The starting design is a 68-residue minibinder modelled against a SnoaL-like protein from Actinophytocola.

Target sequence: MLDPIELADRYVAVWNEPSSEVRRATVGALWADDGMHFLQPPDEAAKAAERLSLVAVFQARGHDQLTARVERAYDEFVAPGTMTFRRHGDVARVHDVVRLGWEAVSGDAVVGWGTDVLLLDADGRIRADYQFIEA

Starting binder sequence: MSKLEALLYLALQLFDPEDVEFESESEVEPEEPGIVIIQIDPDPEDPDRIIITIYVGNRKYVFSKKKR

Here is the predicted structure of the unmutated complex.
């Protein structure tokens, strides 16, 4: 079973990984077969959903969708050379829940940050990942 | 405004409205009340497009659009 810090470091690294083959392999190693990733929507989408009395969430389920989610983020943010992601702050674990922080860095500047809450299965794989983009 | 139009508007707010196309609507197992699930996948037939799937209530809506 991975040490929480090692898990958090491998997790953040997959978002920076340039090899599509390595990304897919890492997703397969870190997430459960039916694992999920949840992301809060941008403010405009949240407001549109709120007008319908709904709460919106982006979801990826299973290794194919998870790999596509990671690939889309890599292609949009990392591949252009505009930023990379790094783990930031403490890694905490309570029972089967791991909380980690991260930063998006452009050159020497922090341009974004967030928190992920990882719910683990009995094998220590991620069954659900709740991602909070805080700036 | 119809519920379909409202869901199209929601899809447009999430993404550049250019080239958003409605593909299908179907009945599915109901989602949590008050929640809309949005999934984004690459289009397997066109690398320049994405597939947007929206689940709300017992409905599944599928759209496609050009990547940014």
């Amino acid at each position: 079973m991975l040490d929480p810090i090692e898990l958090a470091d491998r997790y953040v690294a997959v978002w920076n990984e340039p090899s599509s083959e390595v990304r897919r392999a890492t997703v397969g190693a870190l997430w459960a077969d039916d694992g999920m990733h949840f992301l809060q929507p941008p403010d405009e989408a949240a407001k549109a959903a709120e007008r319908l009395s709904l709460v919106a969430v982006f979801q990826a389920r299973g290794h194919d969708q998870l790999t596509a989610r990671v690939e889309r983020a890599y292609d949009e943010f990392v591949a252009p050379g505009t930023m990379t992601f790094r783990r930031h702050g403490d890694v905490a674990r309570v029972h089967d829940v791991v909380r980690l922080g991260w930063e998006a860095v452009s050159g020497d500047a922090v341009v974004g940050w967030g928190t992920d809450v990882l719910l683990l299965d009995a094998d220590g794989r991620i069954r659900a990942d709740y991602q909070f983009i805080e700036a | 405004m119809s519920k379909l139009e409202a869901l199209l508007y929601l899809a447009l707010q999430l993404f550049d409205p250019e080239d958003v196309e409605f593909e299908s609507e179907s009945e599915v197992e109901p989602e949590e009340p008050g929640i809309v699930i949005i999934q984004i996948d690459p289009d397997p037939e066109d690398p320049d497009r994405i597939i947007i799937t929206i689940y709300v209530g017992n409905r599944k809506y599928v759209f496609s659009k050009k990547k940014r």

The binder's second strand lies alongside a target strand, with binder Gly34, Val36 and Ile38 making backbone hydrogen bonds to target Val55, Val57 and Gln59. Further along, binder Ile40, Asp41 and Pro42 meet a target helix at Arg72, Gln65 and Ala68, respectively. The binder's first helix covers another target helix, where binder Leu10 rests on target Ala45, Ala48 and Ala49.

All structures and binding effects here are model predictions, so experiments could tell a different story. Each variant is compared with the parent sequence, meaning the best design up to that point.

## Variant 1: I35S and I38Q

Together, I35S and I38Q, both in the binder's second strand, are predicted to strengthen binding. Gln38 keeps isoleucine's backbone pairing and its contact with target Phe58, and its amide adds a hydrogen bond to target Arg69. Ser35 only grazes target Val55, which Ile35 lay against. The pose also shifts, so that binder Leu7 replaces Leu10 against target Ala48 and Ala49. Neither change can be credited alone, and both enter the parent sequence.

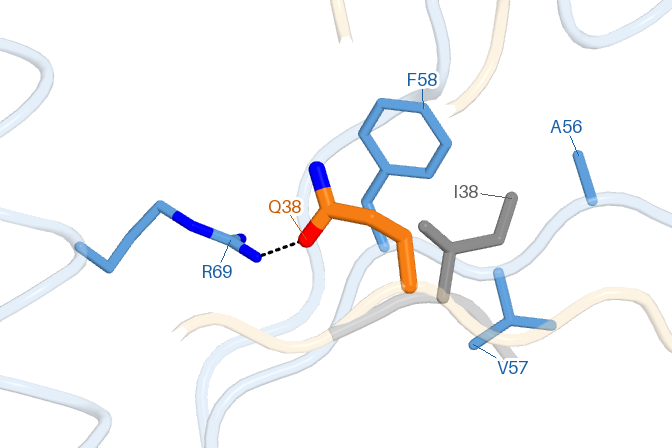
I38Q, with the old side chain in gray, the new one in orange, and target Ala56, Val57, Phe58 and Arg69 in blue. These views use one predicted model apiece and draw its polar contacts as dashes; the discussion ignores those that don't recur across predictions.

## Variant 2: L7E and Q38L

The combination of L7E and Q38L is predicted to be neutral. In the binder's first helix, Glu7 gives up leucine's contacts with target Ala48, Ala49 and Leu52. Leu38 cannot hydrogen bond to target Arg69, but retains the strand pairing and the contact with target Phe58. The Arg69 bond therefore seems dispensable, at least in this combination. The parent sequence stays.

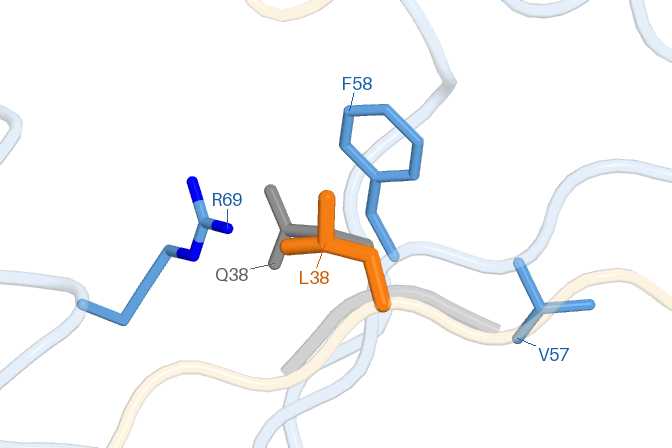
Q38L beside target Val57, Phe58 and Arg69.

## Variant 3: Q38D and I40Q

Pairing Q38D with I40Q is predicted to be strongly deleterious, and both are dropped. The model cannot place this binder reliably, so there are no new contacts to read. Aspartate is a poor strand former and might disturb the pairing at position 38, while glutamine puts a polar group where Ile40 lay against target Ala68 and Arg72. Either or both could be responsible.

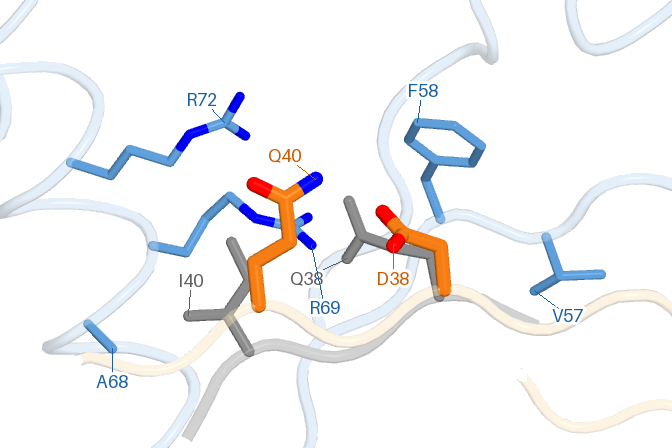
Q38D and I40Q with target Val57, Phe58, Ala68, Arg69 and Arg72.

## Variant 4: L7K and Q38E

With L7K and Q38E, predicted binding is about the same, and neither is kept. Lys7 loses leucine's hold on the target helix. Glu38 preserves the backbone bonds and the contact with target Phe58, but loses the hydrogen bond to target Arg69 despite their opposite charges. Since glutamate is tolerated here, negative charge alone seems an unlikely explanation for variant 3.

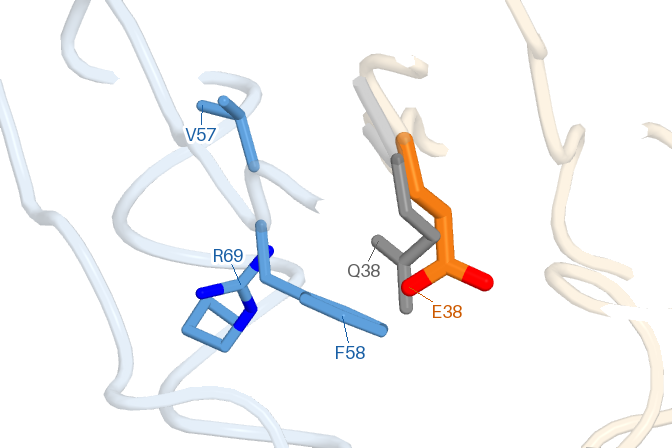
Q38E near target Val57, Phe58 and Arg69.

## Variant 5: V36G

V36G on its own is predicted to weaken binding greatly, so valine stays. Binder Val36 sits within the paired strand, hydrogen bonding to the backbone of target Val55 and Val57 and touching target Leu54. With glycine, no dependable binding arrangement emerges. Glycine could make the same backbone bonds in principle, so the likely costs are the lost nonpolar side chain and a more flexible strand.

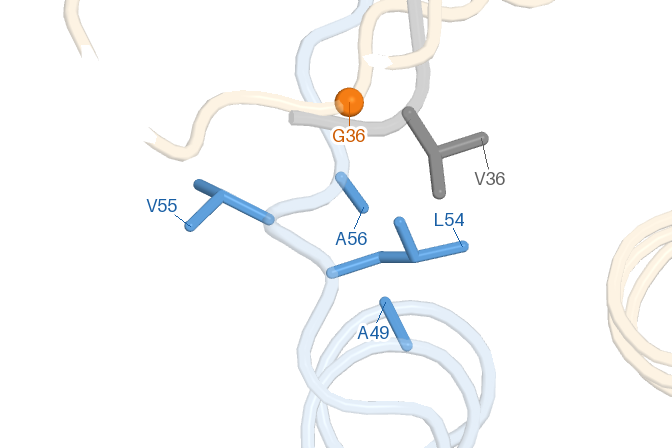
V36G among target Ala49, Leu54, Val55 and Ala56.

## Variant 6: K3T and Q38K

K3T with Q38K is predicted to be neutral and is not adopted. Near the start of the binder's helix, the shorter Thr3 no longer reaches target Leu52. Lys38 loses the bond to target Arg69 but keeps the strand pairing and the contact with target Phe58. Gln, Leu, Glu and Lys all make these contacts, which suggests that they matter more than the chemistry at the side chain's tip.

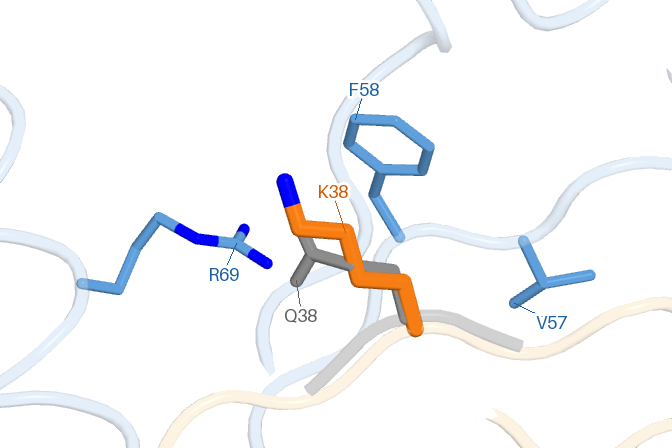
Q38K alongside target Val57, Phe58 and Arg69.

## Variant 7: L4K and L14F

Introducing L4K and L14F leaves predicted binding essentially unchanged. Binder Leu4 only brushed target Leu52, and lysine makes no lasting contact. In the loop after the helix, Leu14 had no consistent partner, whereas Phe14 reaches target Leu39, Pro42 and Phe58 and forms a backbone hydrogen bond to target Arg72. Binder Leu7 meanwhile leaves target Ala48 and Ala49, so gains and losses may cancel. The parent sequence stands.

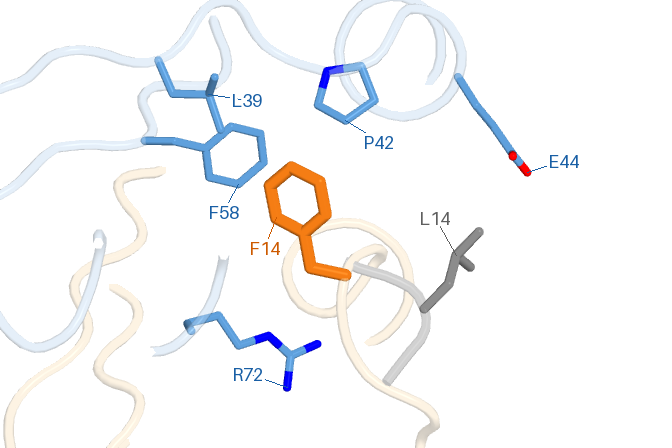
L14F with target Leu39, Pro42, Glu44, Phe58 and Arg72.

## Variant 8: L7M

The single change L7M is predicted to be neutral, and leucine is retained. The flexible, nonpolar methionine stays on target Leu52 and trades target Ala48 and Ala49 for Leu54, while binder Leu10 picks up target Ala48. This looks like an even exchange of hydrophobic contacts.

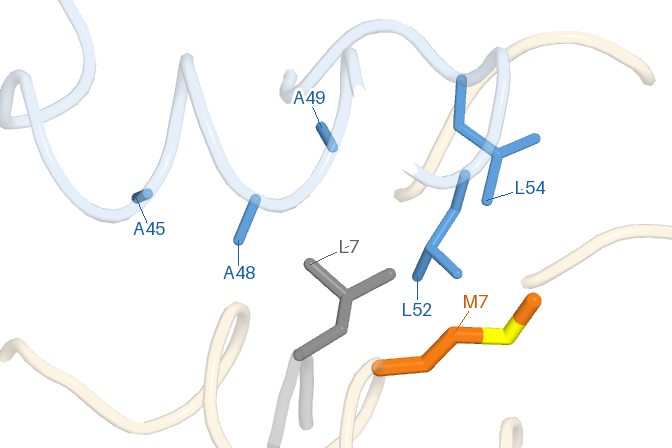
L7M facing target Ala45, Ala48, Ala49, Leu52 and Leu54.

## Variant 9: Q39Y

Q39Y is predicted to weaken binding and is discarded. Like the glutamine it replaces in the binder's second strand, Tyr39 hydrogen bonds to target Gln59 and lies against target Gln59 and Gln65. The contacts do not explain the loss, although a bulky ring may fit this polar spot less comfortably.

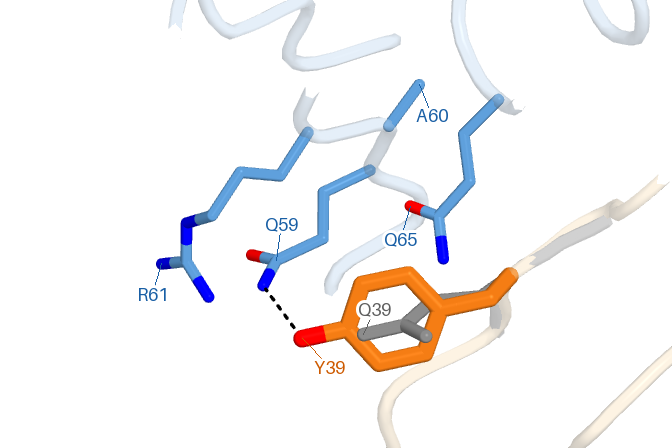
Q39Y next to target Gln59, Ala60, Arg61 and Gln65.

## Variant 10: S35Y

For S35Y, the predicted effect is neutral, so serine remains. Tyr35 covers target Val55 and Val57, which serine only skimmed, while binder Gln39 loses its hydrogen bond to target Gln59. Covering more of these valines apparently brings no net benefit.

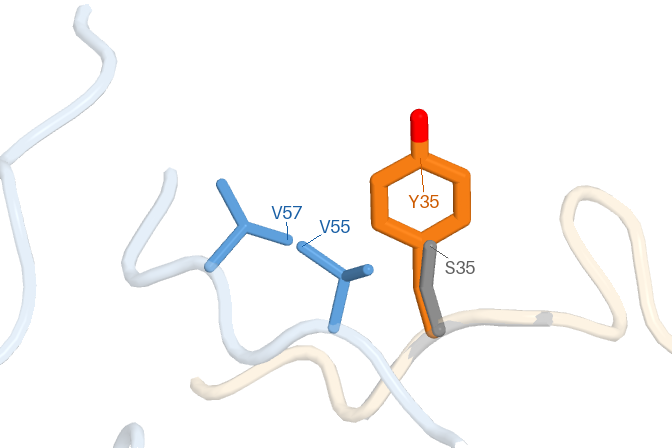
S35Y over target Val55 and Val57.

## Variant 11: G34V and I40Q

A large predicted loss of binding follows G34V and I40Q, and neither is kept. The binder's position on the target becomes uncertain. Its Gly34, in the loop entering the strand, made a backbone bond to target Val55, and valine may not suit that loop geometry. Gln40 again replaces the nonpolar contact with target Ala68 and Arg72. Sharing I40Q with variant 3 makes that change a suspect, but it is never tested alone.

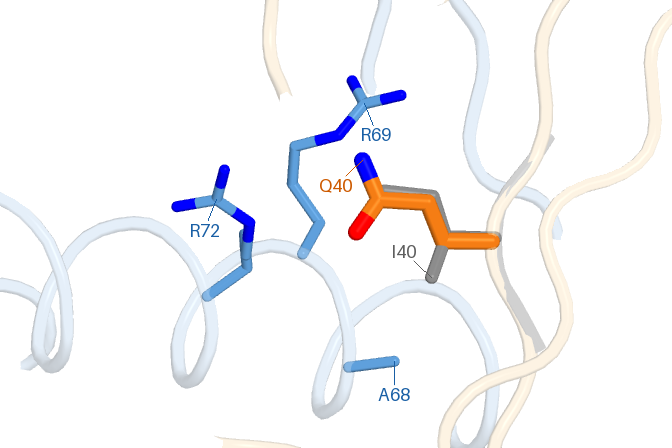
I40Q near target Ala68, Arg69 and Arg72.

## Variant 12: L7V

L7V is predicted to be neutral and is not carried forward. The shorter valine loses touch with target Ala48, Ala49 and Leu52, while binder Leu14 gains contact with target Phe58 and Arg72. Taken with the Glu, Lys and Met variants, this suggests that position 7 is permissive, however well leucine appears to fit.

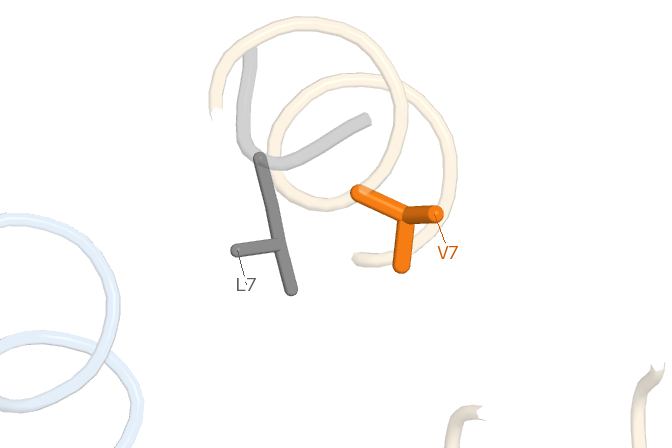
L7V, with the old binder laid onto the new pose and no target residue close enough to draw.

## Variant 13: Q13L

Q13L is predicted to be beneficial and joins the parent sequence. Near the end of the binder's helix, Gln13 touched target Phe58. Leu13 lies against target Glu44 and Ala45 instead, and neighboring binder Leu14 settles against target Phe58 and Arg72. The gain may come from a better seating of this end of the helix, though the contacts do not pin down the cause.

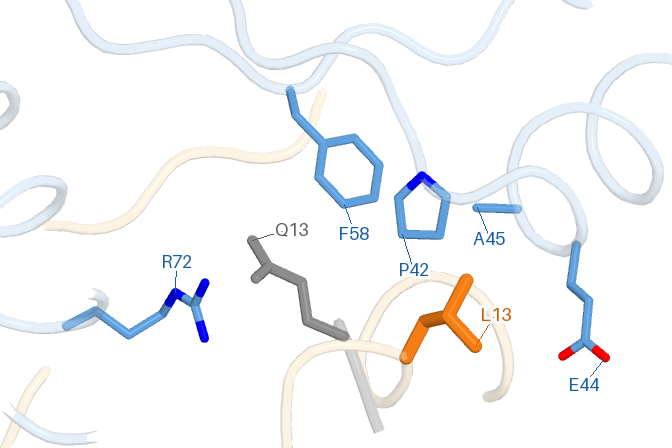
Q13L with target Pro42, Glu44, Ala45, Phe58 and Arg72.

## Variant 14: L13R and E31Q

Combining L13R and E31Q is predicted to be neutral, and the parent sequence is unchanged. Arg13 has only marginal contact with target Glu44, despite the opposite charge, and leaves target Ala45. In a binder loop, Gln31 loses the salt bridge that glutamate made with target Arg61. That bridge seems expendable, and the benefit at position 13 may not depend strictly on a hydrophobic side chain.

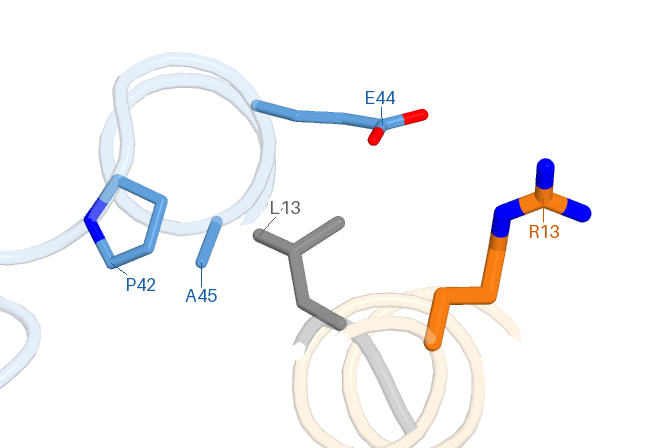
L13R beside target Pro42, Glu44 and Ala45.

## Variant 15: Q39T

Q39T has no appreciable predicted effect, and glutamine stays. Threonine still touches target Gln59 but loses the hydrogen bond to it and the contact with target Gln65. Those interactions may contribute little, or threonine's preference for strands may compensate.

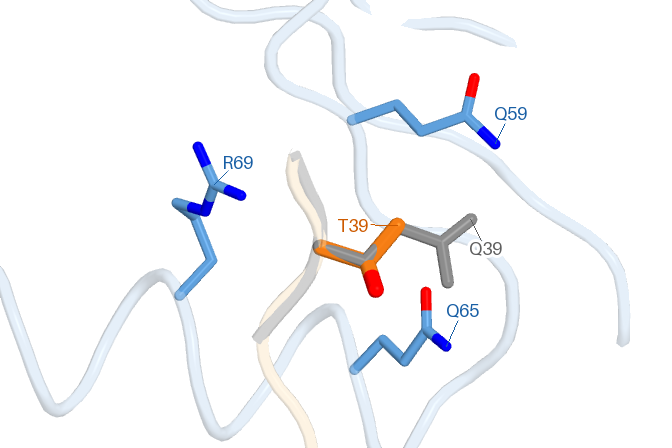
Q39T near target Gln59, Gln65 and Arg69.

## Variant 16: Y9W and Q39E

Y9W together with Q39E is predicted to be neutral, so neither is adopted. In the binder's helix, Tyr9 touched and hydrogen bonded to target Glu44, while Trp9 finds no regular partner. Glu39 hydrogen bonds to both target Gln59 and Gln65. The effects could offset each other, but the result is consistent with position 39 accepting polar side chains less bulky than tyrosine.

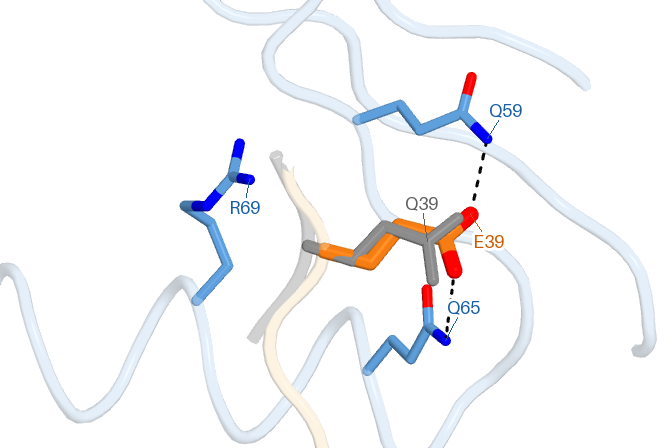
Q39E with target Gln59, Gln65 and Arg69.

## Variant 17: I40P and K67V

The pair I40P and K67V is predicted to be deleterious and is left out. Pro40 keeps isoleucine's contact with target Ala68 and adds target Ala60 and Arg69, but binder Gln39 loses its hydrogen bond to target Gln59. Near the binder's C-terminus, Val67 touches target Asp75 and gives up lysine's salt bridge with target Glu71. Proline may distort the strand, the lost charge pair may matter, or both.

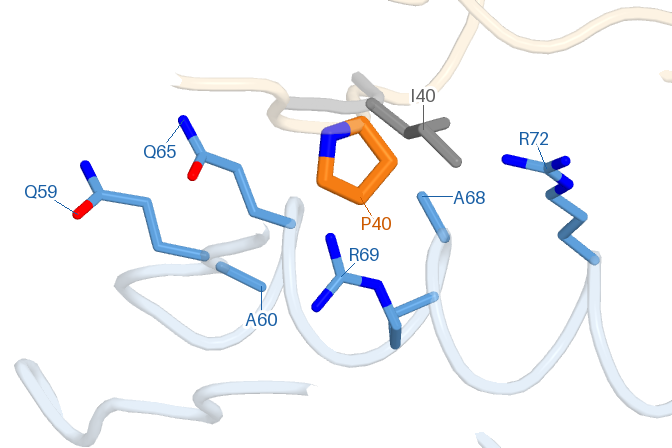
I40P among target Gln59, Ala60, Gln65, Ala68, Arg69 and Arg72.

## Variant 18: L10F

L10F is predicted to strengthen binding and is kept. In the parent sequence, binder Leu10 touches only target Ala45, whereas Phe10 spans target Glu44, Ala45 and Ala48. Small alanine side chains leave room on a helix surface, and the broad ring probably covers it better. Binder Ile40 also regains contact with target Arg72.

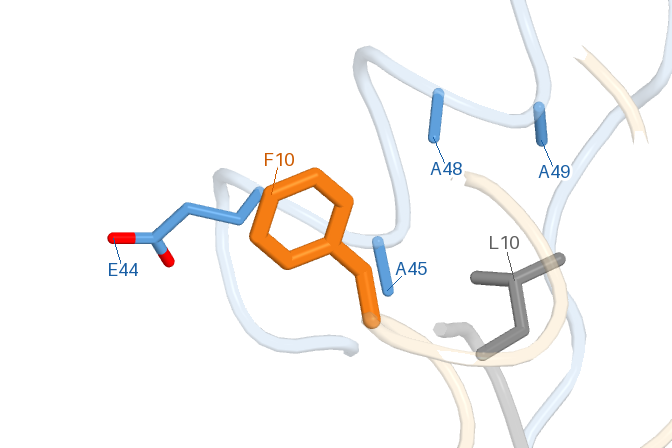
L10F against target Glu44, Ala45, Ala48 and Ala49.

## What this target wants from a binder

The best design overall carries L10F, Q13L, I35S and I38Q. It is predicted to bind much more strongly than the starting design, with a confidently modelled interface.

Final binder sequence: MSKLEALLYFALLLFDPEDVEFESESEVEPEEPGSVIQQIDPDPEDPDRIIITIYVGNRKYVFSKKKR

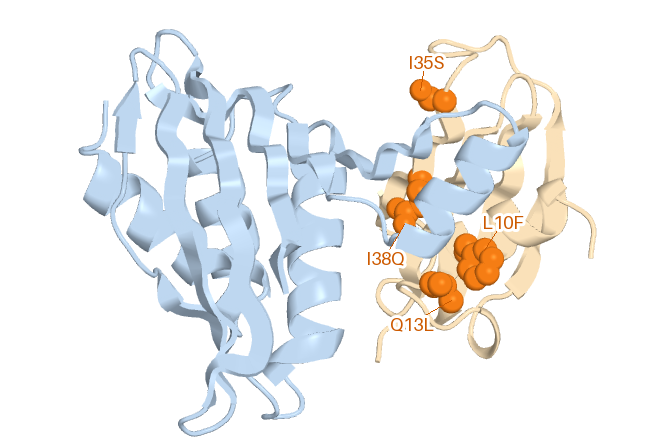
The final complex, with the target in pale blue, the binder in pale orange and the side chains that differ from the start as orange spheres.

Above all, the predictions favor an intact binder strand paired with target Val55, Val57 and Gln59. At binder position 36 they favor valine over glycine. Position 38 carries glutamine, lying against target Phe58 and bonding to target Arg69, though Leu, Glu and Lys are tolerated in paired changes. Position 39 accepts Gln, Thr or Glu, and a nonpolar Ile40 against target Ala68 and Arg72 is the safest choice seen.

On the binder's helix, the predictions favor an aromatic ring at position 10 over the target's alanine-rich patch, and leucine over glutamine at position 13, beside target Glu44. Positions 7 and 35 are forgiving, and extra contacts alone do not guarantee a predicted gain.

The clearest changes to avoid are V36G and Q39Y. G34V, Q38D, I40Q, I40P and K67V also call for caution, although each is predicted to weaken binding only as part of a pair, so their individual effects remain unknown.